Researcher: A binder for Gp26, from Streptomyces phage phiC31, faces a helical surface where oily side chains lie among charged and polar ones. It has to cover the former without leaving the latter short of water or partners.

The target sequence is: MPAPAQIFTQRDRLTLGAMGPKTQAAYVIISGWIATGRYGPGDKLPSERAMCEDLGIGRTALRQVLAKLVAEGILEVHQRSAYRVPSGMRISWVIEDHGANEATAPTIDSAAEALTAGVRSAYADEDTTTLAHILFNVVGPLRMKLVTDGRFEVERGRTWEAREGGIFVTLSPN

The starting design, a 78-residue minibinder, is: DDDDDDDLRKAIAALLKILEKLAKKVGSPIAKYAVKQVKKFLKSDDDDSEDSLLAKLDYAKYAIEVVLTELRAQRRRR

This is the structural model for those sequences.
């Protein structure tokens, strides 16, 4: 079980810069497959052997890339080193007087960003003091609960809900 | 352990300094409010547990992102 300091260090540091040029290129290419939708939520990536052959890199280098993508939550590792794009999660929010919205997101961090962007958009025509209050006294606390309690529940296949001020958030497995 | 907590406290202080500089540059009500709220949250020293320090760090990082978003918005309007 990793110590809190180890988790913090990995979270705050980019390990990509430690990779050689071919390894970094492979990271960009594989990330691109997911970003462009060549492999979507729930899809299996090719076998390690096929990826090594197609990308022109060794197994050690490929595993380094795949481990980073798993650590970032972009991929999931399954038995026999089968790698999949996560099915992801649905996040929805209902804002009093501003309506409801939803998004799908592959990771908890991207779900938190979708919530923030959605709330900022909903309050775009409000005065700056109101927006600041919502961002720091409502969205901030909601994000903290989302990335801890919300992530915990969704990883176990359950729906999570929270309310702060006039915003109701639901997070569910996709 | 005690060294890790000191590193977290130093990181929090560094982020607050960055936030203050950035907020002064941006000058908007959101930026001023961000500094105020971060300082308020940092003063709520219920305990100095690692979980508390990590929460303070995450809050400071969030505040910086909010202010950076405001800065980008100002630049688009110019």
């Amino acid at each position: 079980m990793p110590a809190p300091a180890q988790i913090f260090t990995q979270r705050d540091r980019l390990t990509l810069g430690a990779m050689g040029p071919k390894t970094q290129a492979a990271y960009v290419i594989i990330s691109g497959w997911i970003a462009t939708g060549r492999y979507g939520p729930g899809d299996k990536l090719p076998s390690e052997r096929a990826m090594c052959e197609d990308l022109g890199i060794g197994r050690t280098a490929l595993r380094q890339v795949l481990a980073k993508l798993v650590a970032e939550g972009i991929l999931e590792v399954h038995q026999r080193s089968a790698y999949r794009v996560p099915s992801g999660m649905r996040i929805s929010w209902v804002i009093e007087d501003h309506g409801a919205n939803e998004a799908t997101a592959p990771t908890i961090d991207s779900a938190a960003e979708a919530l923030t962007a959605g709330v900022r958009s909903a309050y775009a025509d409000e005065d700056t003091t109101t927006l600041a209050h919502i961002l720091f006294n409502v969205v901030g606390p909601l994000r903290m609960k989302l990335v801890t309690d919300g992530r915990f529940e969704v990883e176990r296949g359950r729906t999570w809900e929270a309310r702060e001020g006039g915003i109701f958030v639901t997070l569910s497995p996709n | 352990d005690d060294d890790d907590d000191d590193d977290l406290r130093k990181a929090i202080a560094a982020l607050l300094k960055i936030l203050e500089k950035l907020a002064k540059k941006v000058g908007s009500p959101i930026a001023k409010y961000a500094v105020k709220q971060v300082k308020k949250f940092l003063k709520s020293d219920d305990d100095d547990s690692e979980d508390s320090l990590l929460a303070k760090l995450d809050y400071a990082k969030y505040a910086i992102e909010v202010v950076l978003t405001e800065l980008r918005a100002q630049r688009r309007r110019r």

Modeller: None of these binders has been made or assayed, so structures and outcomes alike are predictions. Each step mutates the best binder so far, called the reference, and is judged against it.

Researcher: What does Tyr33→Arg/Glu65→Asp do, in binder helices 2 and 3?

Modeller: The start has no reliable placement on the target, so the old contacts are unknown. The mutant is a far better predicted binder and becomes the reference. Arg33 lies against target Ala132 and Phe136 and hydrogen-bonds to Asn137, while Asp65 has no lasting contact. Arginine may anchor helix 2, though neither mutation is tested alone.

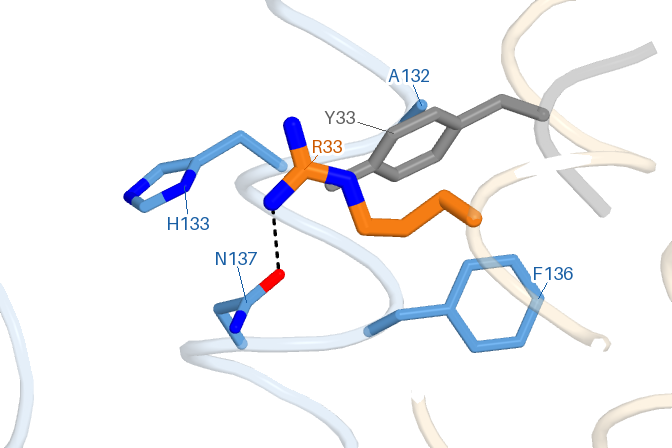
Tyr33→Arg, with the old side chain gray, the new one orange, and target Ala132, His133, Phe136 and Asn137 blue. These views use one predicted model apiece and draw its polar contacts as dashes; the description keeps to bonds found in a majority of the models.

Researcher: And Ile30→Thr/Gln37→Glu, both in helix 2?

Modeller: Ile30 touches target Thr128, Leu131 and Ala132; Gln37 meets target Phe136 and hydrogen-bonds to Asn137. The pair is predicted to be very harmful, leaving no dependable binding position. Reduced hydrophobic cover, a new charge beside an aromatic ring, or both could be responsible.

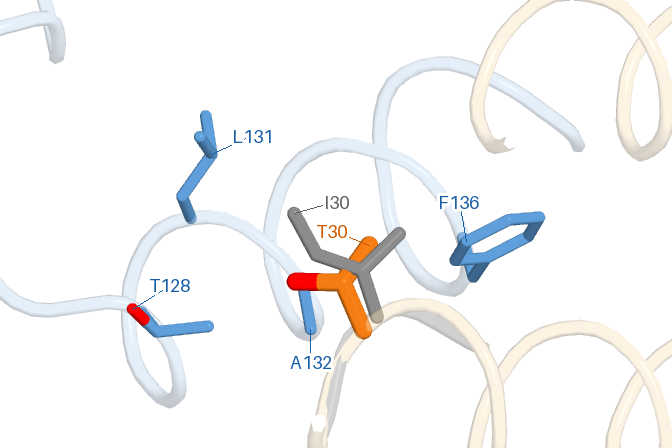
Ile30→Thr with target Thr128, Leu131, Ala132 and Phe136.

Researcher: What about Asp51→Trp/Tyr62→Phe, in helix 3?

Modeller: Asp51 grazes target Thr148. Tyr62 contacts target Phe136 and Arg143 and hydrogen-bonds to the Leu135 backbone. This step greatly outperforms in silico, and both mutations are kept. The binder shifts, setting Trp51 against target Thr148, Asp149 and Phe152, with hydrogen bonds to the threonine and aspartate. Phe62 nestles among target Thr116, Leu135, Phe136, Val139, Gly140 and Arg143. Losing the hydroxyl may suit this largely nonpolar patch, while the indole extends the interface.

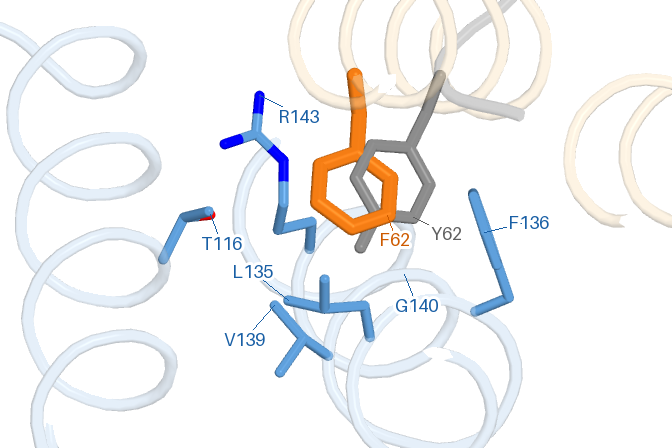
Tyr62→Phe with target Thr116, Leu135, Phe136, Val139, Gly140 and Arg143.

Researcher: How does Leu15→Tyr/Ala63→Met fare?

Modeller: Leu15, in helix 1, rests on target Leu14, and Ala63, in helix 3, brushes target Phe136. The result is a much poorer predicted binder. Tyr15 skims target Phe8 and Met63 presses on Phe136, but the binder moves and Trp51 leaves target Thr148 and Phe152. The added bulk may unseat it.

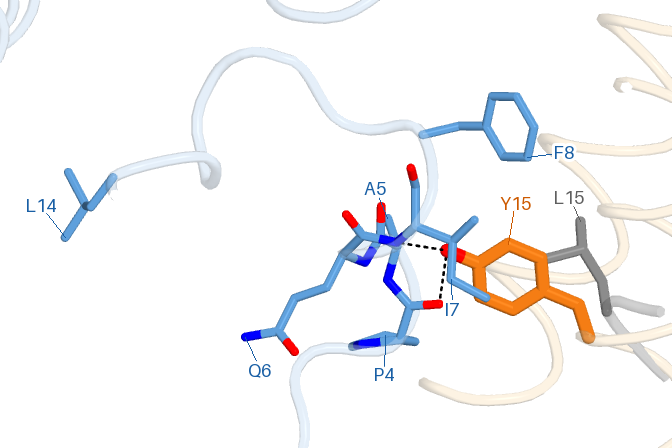
Leu15→Tyr with target Phe8, Leu14 and nearby residues.

Researcher: What follows from Trp51→Tyr/Thr69→Ala?

Modeller: Trp51 holds target Thr148, Asp149 and Phe152, while Thr69, farther along helix 3, touches target Arg120. The variant underperforms badly in silico. Tyr51 finds no stable partner and Ala69 hardly reaches the arginine. Both replacements may be too small to preserve the fit.

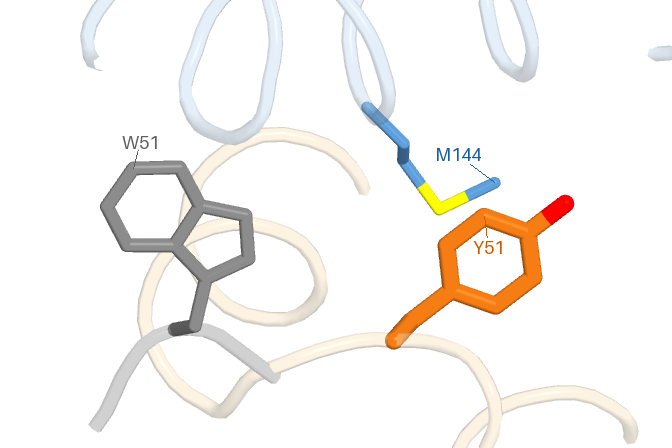
Trp51→Tyr with target Met144, the old binder overlaid on the new pose.

Researcher: And Pro29→Tyr/Thr69→Glu?

Modeller: Pro29, in helix 2, has no persistent contact, and Thr69 again sits against target Arg120. This pair is predicted to be helpful and joins the reference. Tyr29 covers target Thr128 and Ala132, and Glu69 keeps the arginine contact. The ring's extra surface or the complementary charge could explain the gain.

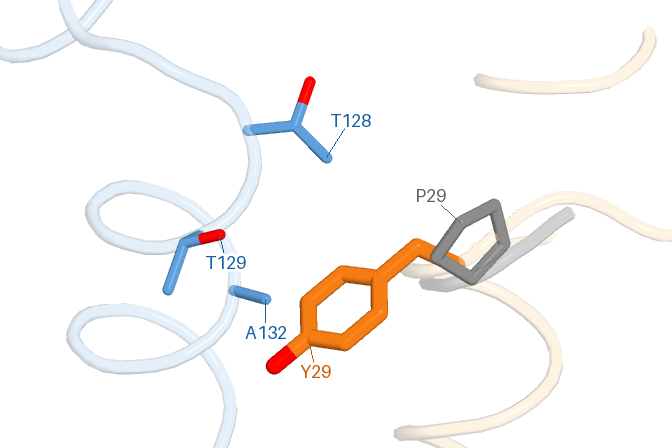
Pro29→Tyr with target Thr128, Thr129 and Ala132.

Researcher: What happens with Ile30→Asp/Val66→Ile?

Modeller: Ile30 now lies on target Ala132 and Phe136, and Val66, in helix 3, on target Leu135 and Phe136. This is a far poorer predicted binder. Ile66 adds target Ala132, but Asp30 only grazes target Thr129 and His133, and binder Arg33 and Trp51 lose packing as the pose changes. A carboxylate probably suits that hydrophobic spot poorly, although Ile66 may contribute.

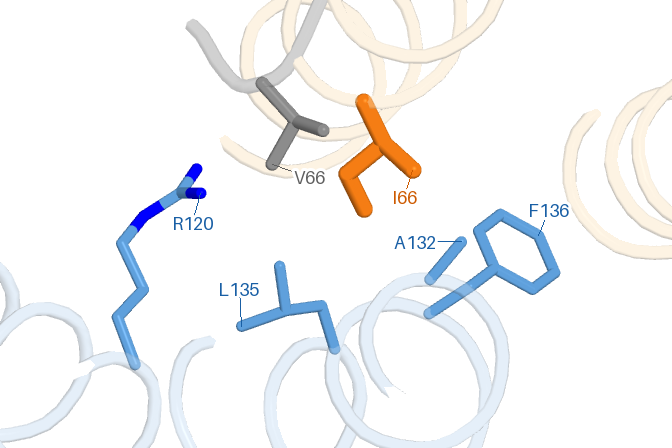
Val66→Ile with target Arg120, Ala132, Leu135 and Phe136.

Researcher: Suppose the pairing is Ile30→Asp/Arg72→Glu?

Modeller: Ile30 starts with the same contacts, and Arg72, in helix 3, has none that last. The predicted effect is very harmful. Asp30 hydrogen-bonds to target His133 and Asn137 and touches Phe136, yet binder Arg33 and Gln37 come off that ring. With aspartate common to both losses, hydrogen bonds seem a poor substitute for isoleucine's nonpolar surface.

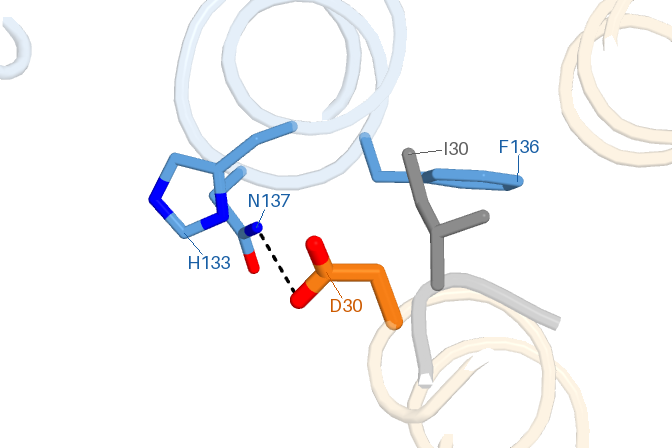
Ile30→Asp with target His133, Phe136 and Asn137, the old binder overlaid on the new pose.

Researcher: What of Arg33→Phe/Arg72→Glu?

Modeller: Arg33 leans on target Phe136 and hydrogen-bonds to Asn137; Arg72 is free of the target. The pair is predicted to be harmless, without gain, so the reference stays. Phe33 covers target Ala132, His133 and Phe136, while binder Gln37 takes over the hydrogen bond, which may compensate. Glu72 being tolerated here further implicates Asp30 in the previous step.

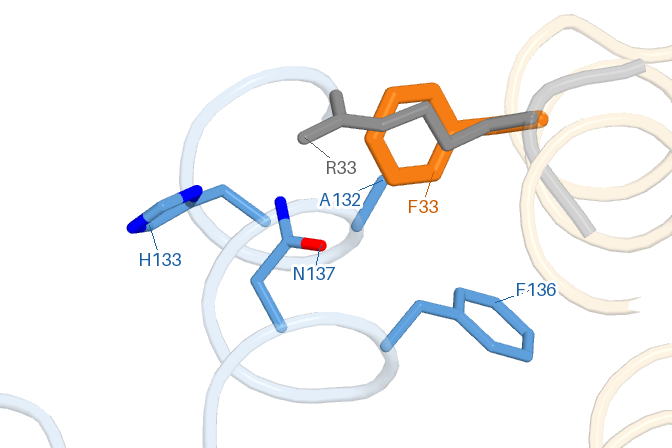
Arg33→Phe with target Ala132, His133, Phe136 and Asn137.

Researcher: And Asp58→Glu/Arg72→Glu, both in helix 3?

Modeller: Asp58 forms a salt bridge with target Arg143, touches Val147 and lies near the like-charged Asp109; Arg72 has no regular partner. The variant roughly matches the reference in silico and is not adopted. Despite a shift, Glu58 keeps those interactions and Glu72 gains none, suggesting that either acid fits at 58.

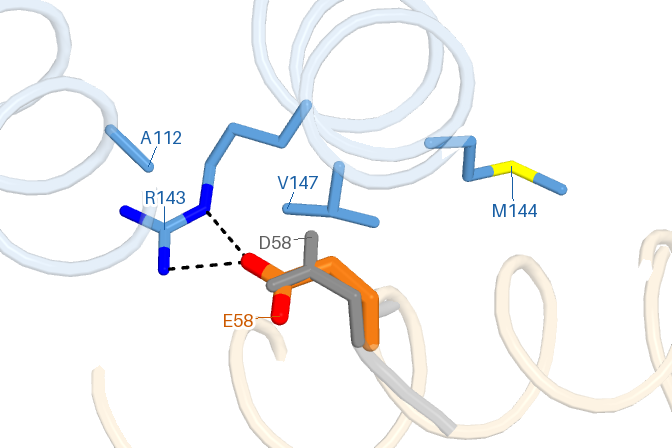
Asp58→Glu with target Ala112, Arg143, Met144 and Val147.

Researcher: How about Lys56→Ser/Asp65→Ala, on the same helix?

Modeller: Lys56 brushes target Met144, and Asp65 sits near the like charge of target Glu113. The mutant strongly underperforms in silico. Ser56 has no stable contact, Ala65 just reaches target Arg120, and the shifted binder loses some packing on target Phe136, Met144 and Phe152. Relieving repulsion might have been expected to help, and the local contacts do not explain the loss.

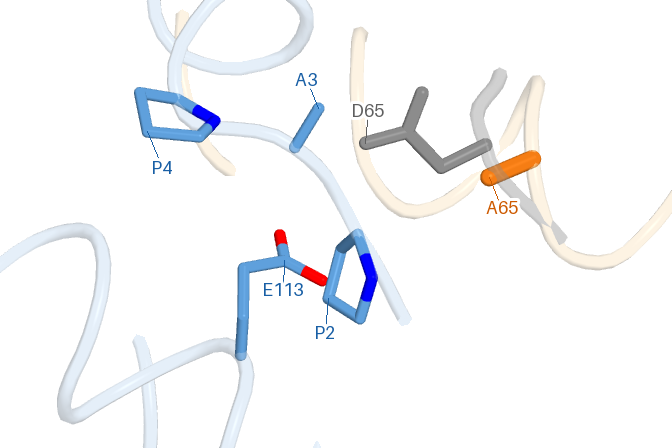
Asp65→Ala with target Pro2, Ala3, Pro4 and Glu113.

Researcher: What does Ile18→Ala/Glu69→Gln do?

Modeller: Ile18, in helix 1, makes no consistent target contact, while Glu69 rests against target Arg120. The change is predicted to be neutral and is not kept. Ala18 stays out of the interface and Gln69 only skims the arginine, so a negative charge at 69 appears dispensable.

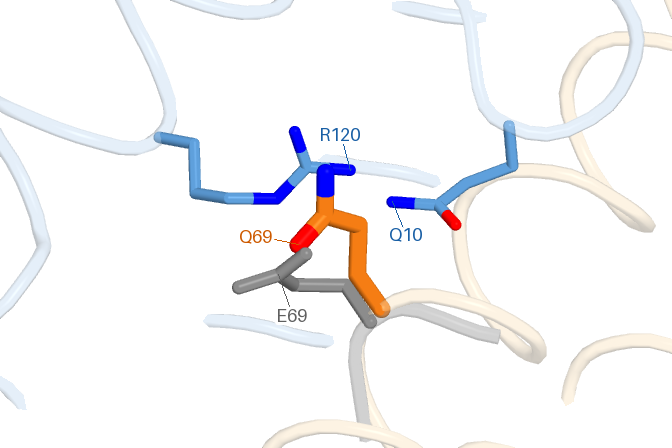
Glu69→Gln with target Gln10 and Arg120.

Researcher: And Arg33→Tyr/Arg72→Trp?

Modeller: Arg33 engages target Phe136 and Asn137, and Arg72 is unengaged. This is about as good a predicted binder as the reference, which stands. Tyr33 lies on target Ala132 and Phe136 and preserves the Asn137 hydrogen bond; Trp72 finds no partner. Position 33 apparently needs no positive charge. Since the start also had tyrosine there, the first gain cannot simply be credited to arginine.

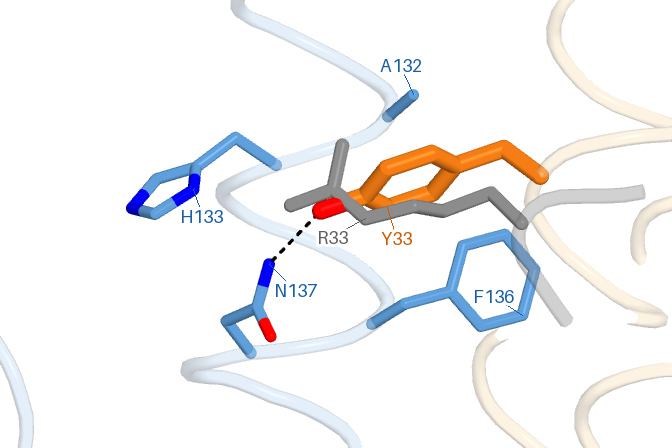
Arg33→Tyr with target Ala132, His133, Phe136 and Asn137.

Researcher: What comes of Leu54→Pro/Asp58→Pro?

Modeller: Leu54 lightly touches target Val147 and Thr148, and Asp58 pairs with target Arg143. These mutations are predicted to be severely harmful. Neither proline holds a contact, and Trp51 slips from target Thr148 and Phe152. Proline lacks a backbone amide hydrogen, so the pair probably distorts helix 3 besides removing the salt bridge.

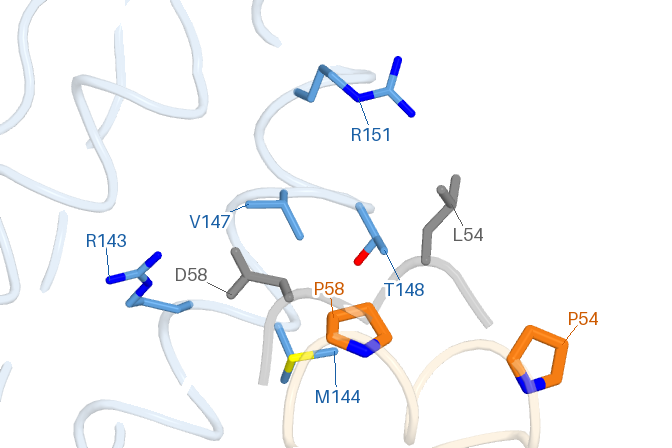
Leu54→Pro/Asp58→Pro with target Arg143, Met144, Val147, Thr148 and Arg151.

Researcher: How does Leu15→Glu/Lys61→Tyr compare?

Modeller: Neither old residue, in helices 1 and 3, keeps in touch with the target in this reference. The variant is a poorer predicted binder. Glu15 remains unengaged and Tyr61 reaches target Gln10, but the binder moves and Asp58 loses its packing against target Arg143. That trade may be unfavorable.

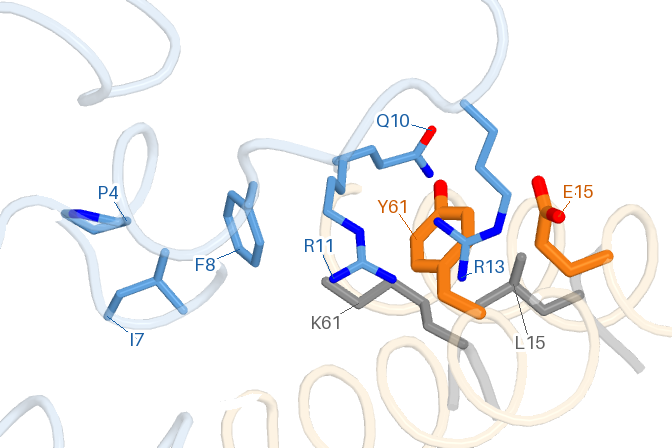
Leu15→Glu/Lys61→Tyr with target Phe8, Gln10, Arg11 and nearby residues.

Researcher: And Phe41→Leu/Leu54→Tyr?

Modeller: Phe41, in helix 2, sits on target Met144, and Leu54 grazes target Val147 and Thr148. The design performs about equally in silico, leaving the reference unchanged. In a shifted pose, Leu41 still meets the methionine, while Tyr54 contacts target Val147 and hydrogen-bonds to Gln6. An aliphatic side chain seems sufficient at 41, and the added contacts bring no evident net benefit.

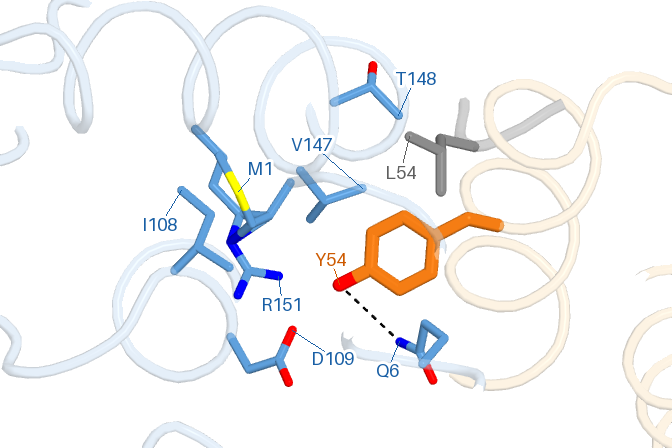
Leu54→Tyr with target Gln6, Val147, Thr148 and nearby residues.

Researcher: What about Leu54→Ile/Lys61→Leu?

Modeller: Leu54 has only its glancing contacts with target Val147 and Thr148, and Lys61 has no steady partner. The pair underperforms in silico. Neither new residue engages the target. Trp51 exchanges target Phe152 for Arg151, and Asp58 loses packing on target Arg143. Both steps replacing Lys61 share that last loss, so the lysine may support Asp58 indirectly, though neither isolates it.

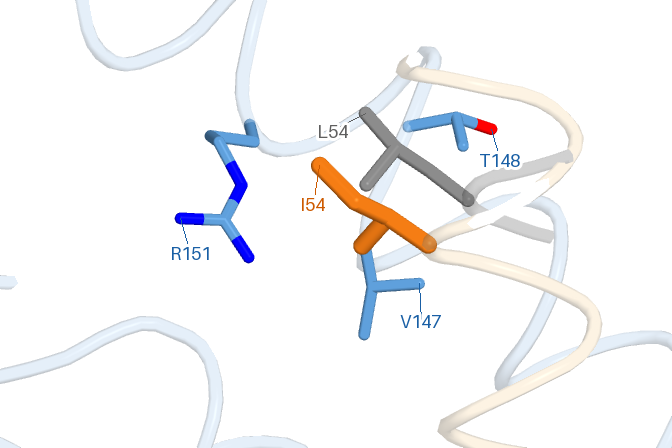
Leu54→Ile with target Val147, Thr148 and Arg151.

Researcher: Which design is best overall?

Modeller: The one carrying Pro29→Tyr/Tyr33→Arg/Asp51→Trp/Tyr62→Phe/Glu65→Asp/Thr69→Glu. It is a far better predicted binder than the start, with a confidently modelled interface.

Its sequence is: DDDDDDDLRKAIAALLKILEKLAKKVGSYIAKRAVKQVKKFLKSDDDDSEWSLLAKLDYAKFAIDVVLEELRAQRRRR

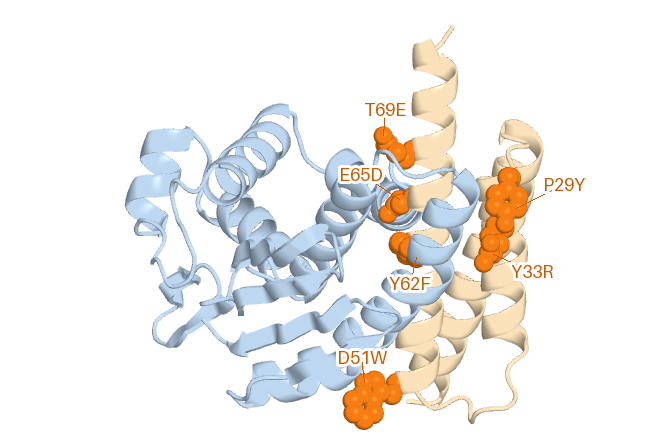
The whole final complex, with the target pale blue, the binder pale orange, and side chains that differ from the start as orange spheres.

Researcher: So what does this target want from a binder?

Modeller: The predictions favor helices 2 and 3 enclosing target Phe136 with binder Ile30, Arg33, Ala34, Gln37, Tyr59, Phe62 and Val66. They favor a hydrophobic residue at 30, phenylalanine at 62, and a large side chain at 33, whether arginine or aromatic. Rings cover the ends of the site, Tyr29 at target Thr128 and Ala132, and Trp51 at target Thr148, Asp149 and Phe152. In between, an acid at 58 complements target Arg143, and a nonpolar residue at 41 covers target Met144. Position 69 accepts glutamate or glutamine, and 72 is permissive.

The predictions argue most clearly against aspartate at 30 and prolines within helix 3. They also suggest caution over shrinking Trp51, enlarging 15 and 63 together, or replacing Lys56, Lys61 or Asp65, which may matter despite little direct contact. Because the mutations come in pairs, these preferences for single positions remain inferences.